Editing a nanobody against a RelE/ParE family toxin

The target, a type II toxin-antitoxin system RelE/ParE family toxin from unclassified Candidatus Altiarchaeales: MFTIIPGPGAKKFLKNLNKKIRERILNKIRGLSENPRPIGSIKVVGEKDTYRIRIGDYRVLYEIYYDREIILVAKIDRRDRIYG

The starting nanobody and first lead, numbered sequentially rather than by an antibody scheme: QVQLQESGGGLVQAGGSLRLSCAASGRTDDIFMRAWFRQTPGKEREFVAAINLFLNRTLYADSVKGRLTISRGNAKNTVSLQMNVLKPDDTAVYYCAAGTYYRGRVSTYWGQGTQVTVSS

Predicted complex (target, then binder):
Amino acid sequence: MFTIIPGPGAKKFLKNLNKKIRERILNKIRGLSENPRPIGSIKVVGEKDTYRIRIGDYRVLYEIYYDREIILVAKIDRRDRIYG
Amino acid sequence: QVQLQESGGGLVQAGGSLRLSCAASGRTDDIFMRAWFRQTPGKEREFVAAINLFLNRTLYADSVKGRLTISRGNAKNTVSLQMNVLKPDDTAVYYCAAGTYYRGRVSTYWGQGTQVTVSS
Repeated sequence: MFTIIPGPGAKKFLKNLNKKIRERILNKIRGLSENPRPIGSIKVVGEKDTYRIRIGDYRVLYEIYYDREIILVAKIDRRDRIYG
Repeated sequence: QVQLQESGGGLVQAGGSLRLSCAASGRTDDIFMRAWFRQTPGKEREFVAAINLFLNRTLYADSVKGRLTISRGNAKNTVSLQMNVLKPDDTAVYYCAAGTYYRGRVSTYWGQGTQVTVSS
């Protein structure tokens, strides 16, 4: 349904992850193709059609372009950073 | 700026096999999707197969499922289309395509095409 496009930061982050963790995150992202707003997805306040989802210690920030049926995976980061 | 070059087309008898390849050069880091389309004279290009390189997910037209397989090639920045149990109806010019994303812009690039002819 929706085409998933990786932003450069998200690509780089995933490349540096352990394969098992990377596949777990990718499986969750694949699900966005058919259900762009799954349970647990939170809208980012102040940003148009921008959402985030959590996978374990990780967060995925994504943007939905309904008119083009595109989802841009903008950023992926780890939640457990001590200072941020 | 992405350049695509197809190879591997030719003449084959019905029931035979061919393997097409498509090499990409230029700004290949921007490519998130590779695809194959085909065209017969007087008709629009029709979708054959695609692979989303980010998700490693493949998609096929119903008319080719089980017979044609898109995959990453052995060489860097290549994709292949394995074509098995070929039928005369598969006769067409086969085009590879690349979908790119750069700074908010989605673009499609095309190869020049390679002829596949399946004789009875």

All structures and binding outcomes here were predicted by computation, and none was measured.

1. Evaluation of D29T with F54R placed the candidate far below the current lead in predicted binding. In the lead, binder Asp29 in CDR1 made a backbone hydrogen bond to target Lys11, while Phe54 in CDR2 sat among target Ile4, Pro6, Leu14, Leu26, Ile29 and Val73. A charged arginine probably suited that hydrophobic pocket poorly, but the candidate had no reliable binding geometry, and the edits were not separated.

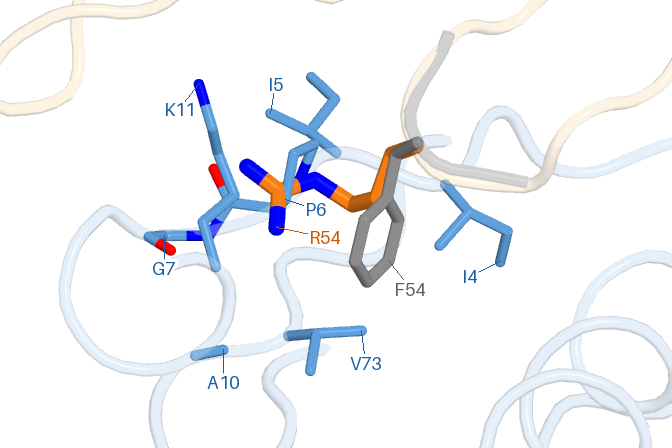
F54R laid onto the lead's pose, with the old side chain gray, the new one orange, and target residues including Ile4, Pro6 and Val73 blue. In every panel, a dashed line is a polar contact in that particular model; a bond that most other predictions lack is treated as absent in the text.

2. For F54M with Y101G, the predicted consequence was much weaker binding. Binder Tyr101 in CDR3 had rested against target Ile5 and Leu72. Glycine left no side chain to cover them, and methionine replaced the rigid pocket ring with a flexible chain. Either change could have mattered, and the new contacts were uncertain.

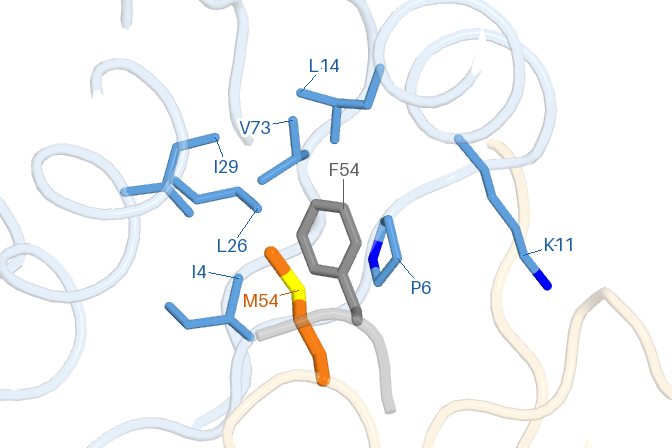
F54M, shown with target Ile4, Pro6, Leu14, Leu26, Ile29 and Val73.

3. When F54V and N56V were applied, binding was expected to weaken sharply. Binder Asn56 had no consistent contact with the target, so the likelier cause was a valine too short to fill the space Phe54 had occupied. The candidate could not be placed firmly enough to confirm this.

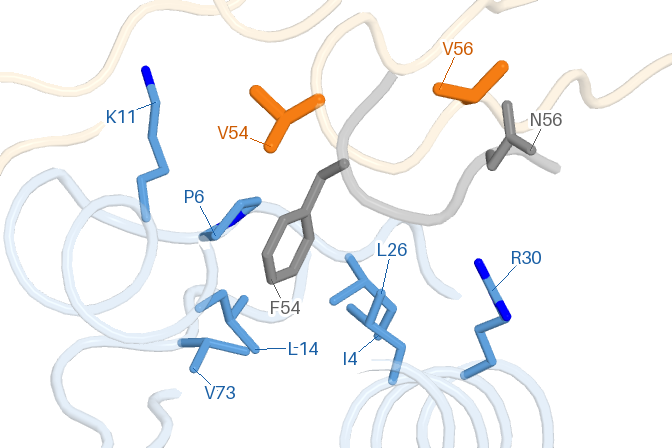
F54V and N56V, with target residues including Ile4, Leu14, Leu26 and Arg30.

4. Binding was evaluated for Y101F with V106W, which hurt predicted affinity badly and left the pose unresolved. The first edit removed only a hydroxyl. The second put a bulky indole in CDR3, where binder Val106 had just grazed target Ile5, Arg68 and Ile70. The pair could not show whether the hydroxyl mattered.

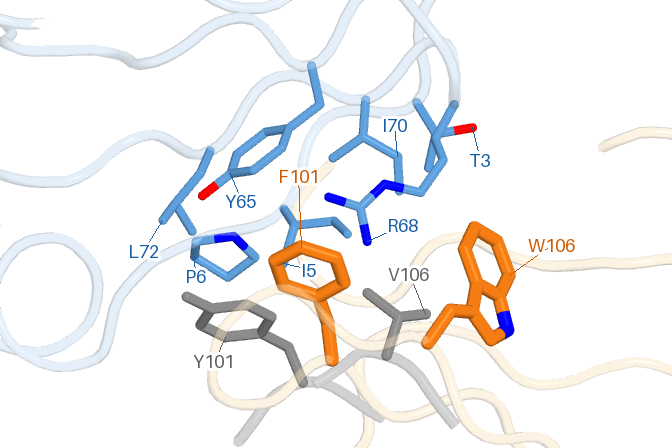
Y101F and V106W near target Ile5, Tyr65, Arg68, Ile70 and Leu72.

5. Given I31L and F32I, the binder was predicted to bind far worse. In CDR1, its Ile31 had only brushed target Lys11, whereas Phe32 lay against target Ile5 and Pro6. Aromatic rings stack well on proline, so losing this one was a plausible cost, although no dependable complex emerged.

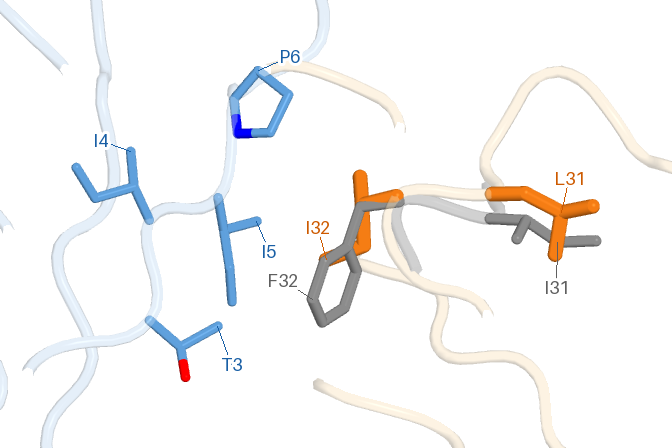
I31L and F32I, shown with target Thr3, Ile4, Ile5 and Pro6.

6. With M33R introduced, computed affinity fell steeply. Binder Met33 had made only glancing contact with target Thr3, which hardly explained so large a loss. A long, charged side chain may have been difficult to accommodate there, but its placement was uncertain.

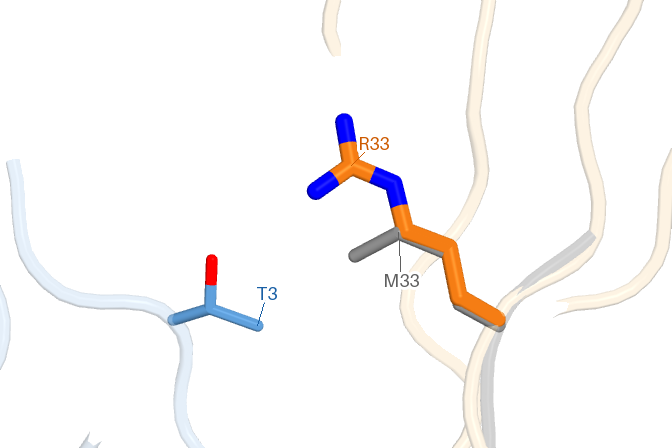
M33R laid onto the lead's pose beside target Thr3.

7. Assessment of F54H put its predicted binding far below that of the current lead. This edit isolated binder position 54, and the candidate lacked a convincing bound arrangement. Histidine kept a flat ring but was smaller and more polar, suggesting that the target pocket needed nonpolar bulk as well as a suitable shape.

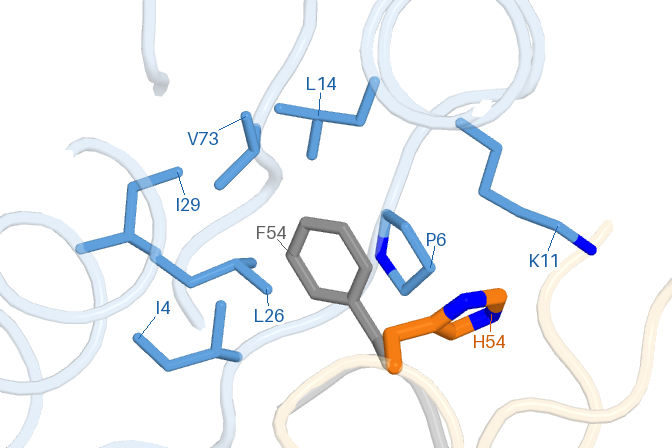
F54H laid onto the lead's pose among target Ile4, Pro6, Leu14, Leu26, Ile29 and Val73.

8. For V106W alone, the modelled result was a large loss of binding, with no trustworthy pose. Tryptophan was probably too big for the space beside target Ile5, Arg68 and Ile70. This edit could have accounted for the loss in candidate 4, leaving the effect of Y101F unknown.

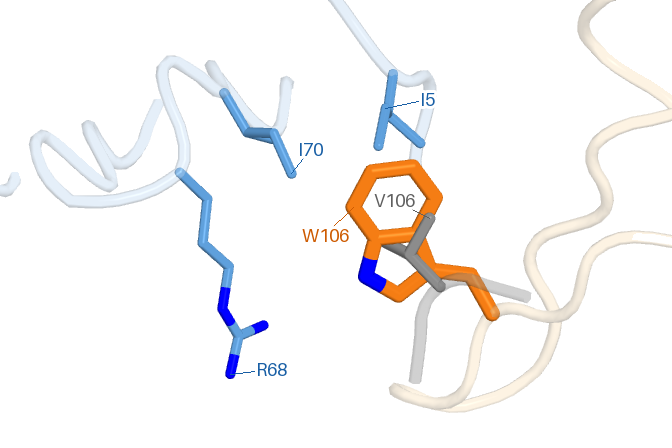
V106W beside target Ile5, Arg68 and Ile70.

9. When I31L and G104N were applied, predicted binding weakened, though less severely than in the preceding candidates. Binder Ile31 had scarcely reached target Lys11, and Gly104 had no stable target contact, so the old contacts did not explain the loss and the new ones were unresolved. Replacing glycine may have restricted the shape of CDR3.

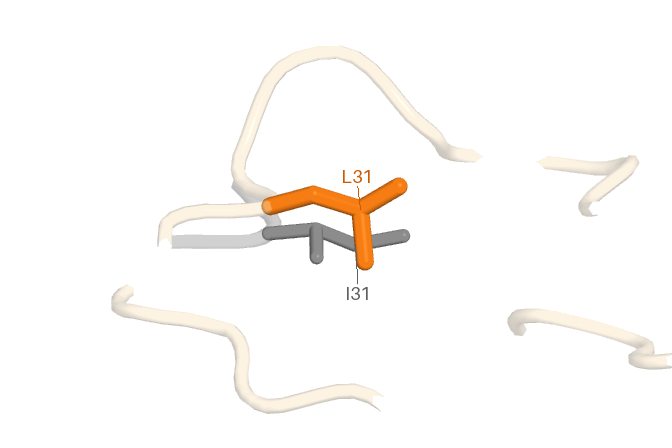
I31L, with no target residue close enough to be drawn.

10. Binding was computed for I31S with N52Y, which impaired it greatly. Binder Asn52 in CDR2 had formed a hydrogen bond to the backbone of target Ile4. Such bonds demand precise spacing, which a much longer tyrosine was unlikely to preserve. The pose was uncertain, however, and I31S may have contributed.

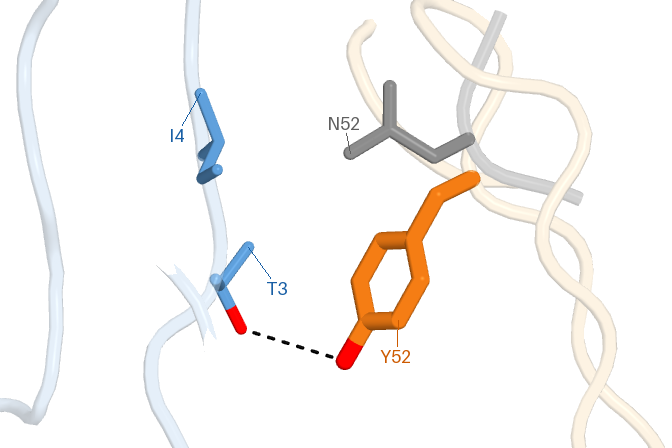
N52Y beside target Thr3 and Ile4.

11. Given Y101M, the binder was expected to hold the target far less well. No reliable complex was obtained, even though methionine was hydrophobic like target Ile5 and Leu72. This single edit suggested that the broad, rigid side chain of binder Tyr101 offered something a flexible one could not.

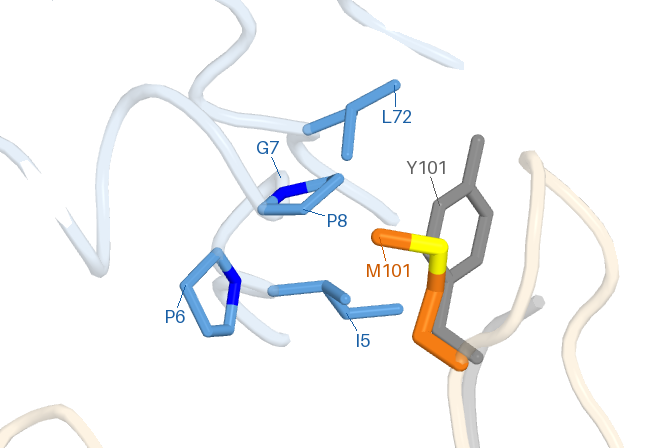
Y101M near target Ile5, Pro6, Gly7, Pro8 and Leu72.

12. With M33T and V106W introduced, predicted affinity dropped sharply and the binding geometry was again unclear. Since V106W had been damaging alone, little could be learned about threonine at binder position 33, near target Thr3, except that it did not rescue the candidate.

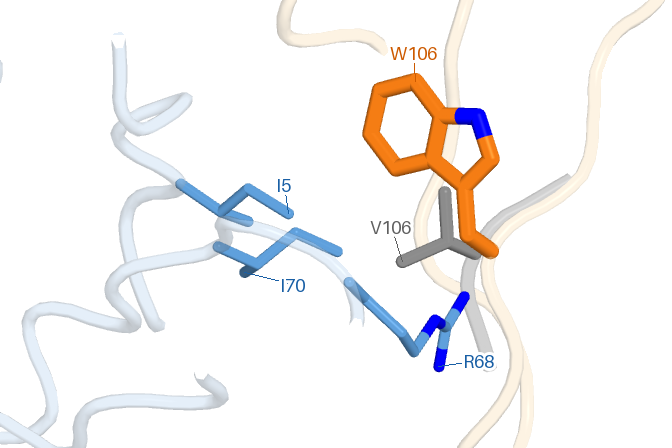
V106W laid onto the lead's pose near target Ile5, Arg68 and Ile70.

13. Evaluation of F32G with L55D placed predicted binding far below the current lead, still the starting nanobody. Binder Leu55 had nestled against target Ile4 and Arg30, with a backbone hydrogen bond to the latter. Aspartate might have paired with that arginine, but it also brought charge to a nonpolar contact, while glycine removed the ring covering target Ile5 and Pro6. Neither effect was isolated, and the pose remained doubtful.

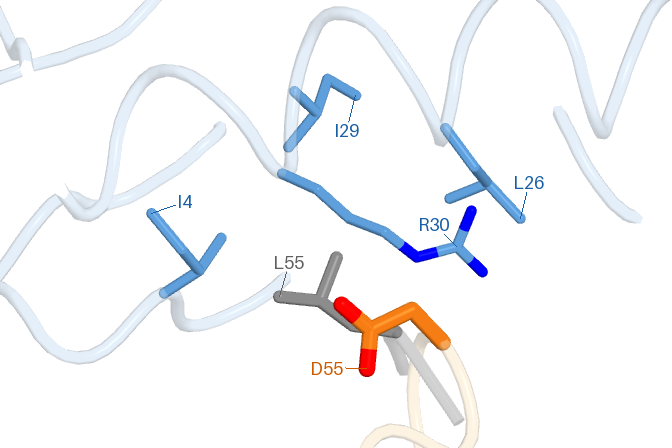
L55D laid onto the lead's pose near target Ile4, Leu26, Ile29 and Arg30.

14. For R57L, the predicted consequence was better binding. Binder Arg57 in CDR2 had leaned on target Arg30 and formed hydrogen bonds to its backbone and to target Ser33. Leucine kept no persistent contact in this model, but neighbouring binder Leu55 gained one with target Ile29. Removing a positive charge beside Arg30, or letting the loop settle differently, may have outweighed the lost bonds. This candidate became the current lead.

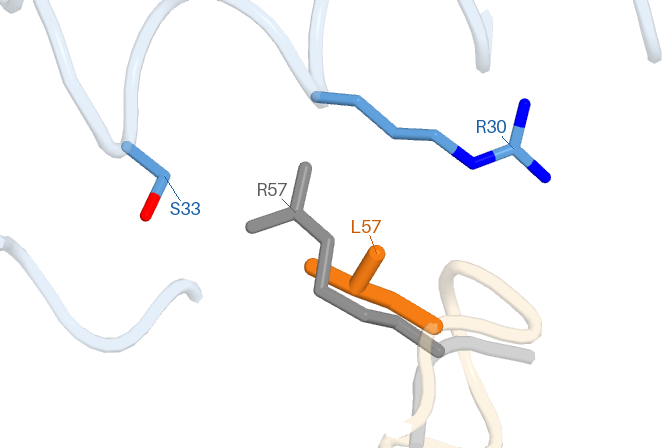
R57L, shown with target Arg30 and Ser33.

15. When L55V and T58P were applied to that lead, binding was expected to strengthen. Binder Val55 retained the contacts with target Ile4 and Arg30, including the backbone hydrogen bond, but lost Ile29 in this model. Position 58 had no regular target contact before or after, so contacts did not explain the gain. Proline may have stiffened the end of CDR2, though neither edit was tested alone. Both were carried forward with R57L.

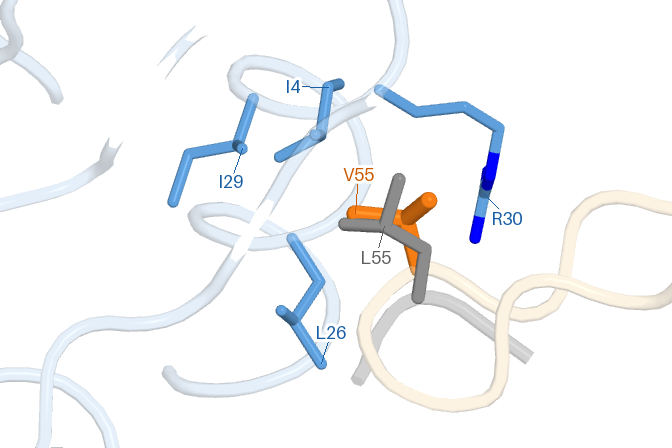
L55V near target Ile4, Leu26, Ile29 and Arg30.

16. Binding was modelled for F32V with F54L, which reduced it heavily, so the current lead stayed. Smaller aliphatic side chains replaced the binder's rings over target Ile5 and Pro6 and inside the hydrophobic pocket, and no credible pose resulted. As in candidates 2, 3 and 5, hydrophobicity alone appeared insufficient.

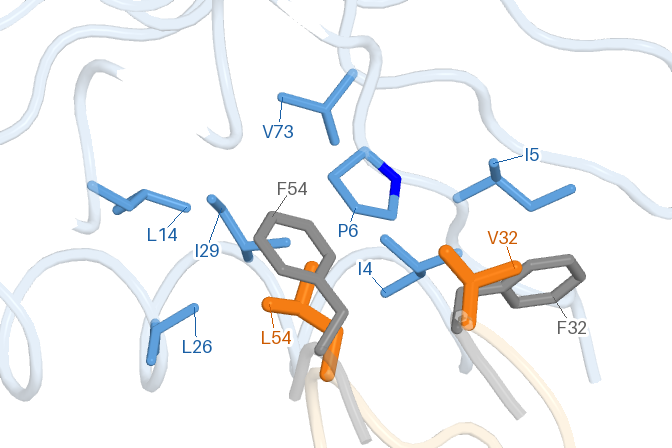
F32V and F54L, with target residues including Ile5, Pro6, Leu14, Leu26 and Val73.

17. Given R34M and V106I, the binder was predicted to bind better. Its Val106 had only skimmed target Ile5, whereas Ile106 settled against it. One extra carbon plausibly closed a gap too small for tryptophan. Binder position 34 made no lasting target contact as either residue, but an indirect contribution could not be excluded. Both edits were kept.

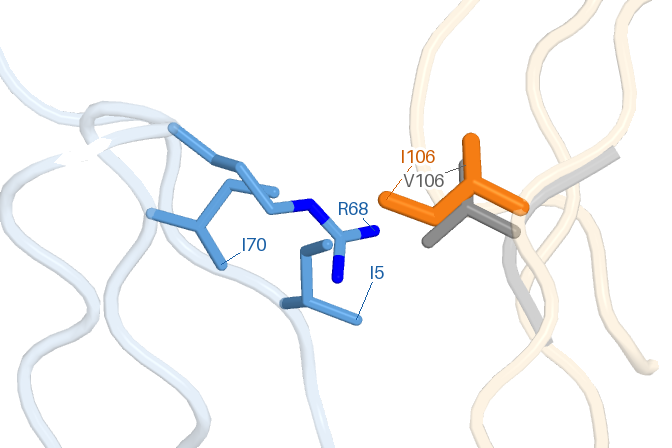
V106I beside target Ile5, Arg68 and Ile70.

The best design overall was candidate 17, which carried R34M, L55V, R57L, T58P and V106I. Its interface was modelled with confidence, and its predicted binding was far better than that of the starting nanobody.

Its sequence: QVQLQESGGGLVQAGGSLRLSCAASGRTDDIFMMAWFRQTPGKEREFVAAINLFVNLPLYADSVKGRLTISRGNAKNTVSLQMNVLKPDDTAVYYCAAGTYYRGRISTYWGQGTQVTVSS

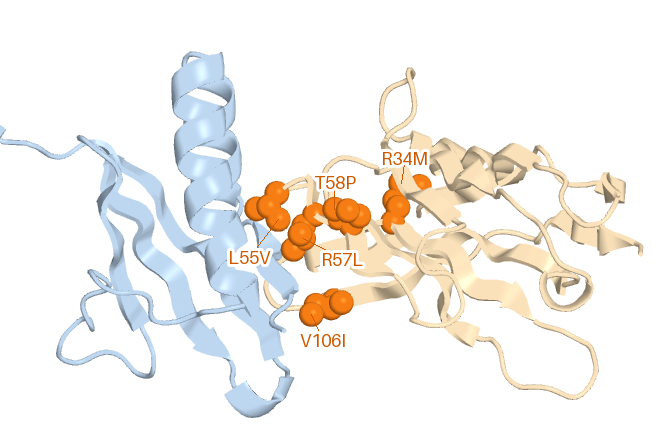
The whole final complex, with the target pale blue, the binder pale orange, and side chains that differ from the start as orange spheres.

The predictions favored a binder that covered the target's hydrophobic surface with aromatic side chains: Phe54 in the pocket lined by target Ile4, Pro6, Leu14, Leu26, Ile29 and Val73, Phe32 over target Ile5 and Pro6, and Tyr101 against target Ile5 and Leu72. Single edits supported Phe54 and Tyr101, whereas Phe32 was changed only in pairs. The best design also retained the hydrogen bonds from binder Asn52 to target Ile4 and from binder Asp29 to target Lys11.

Around that core, the predictions favored modest aliphatic side chains. In the final model, binder Val55 contacted target Ile4, Ile29 and Arg30 and kept its backbone hydrogen bond, Leu57 lay against target Arg30, and Ile106 met target Ile5. Binder Met34 and Pro58 accompanied gains, but their own roles were unresolved. The changes to avoid, by these predictions, were swapping the core rings for smaller, more flexible or more polar side chains, placing arginine at binder position 33, and putting tryptophan at 106.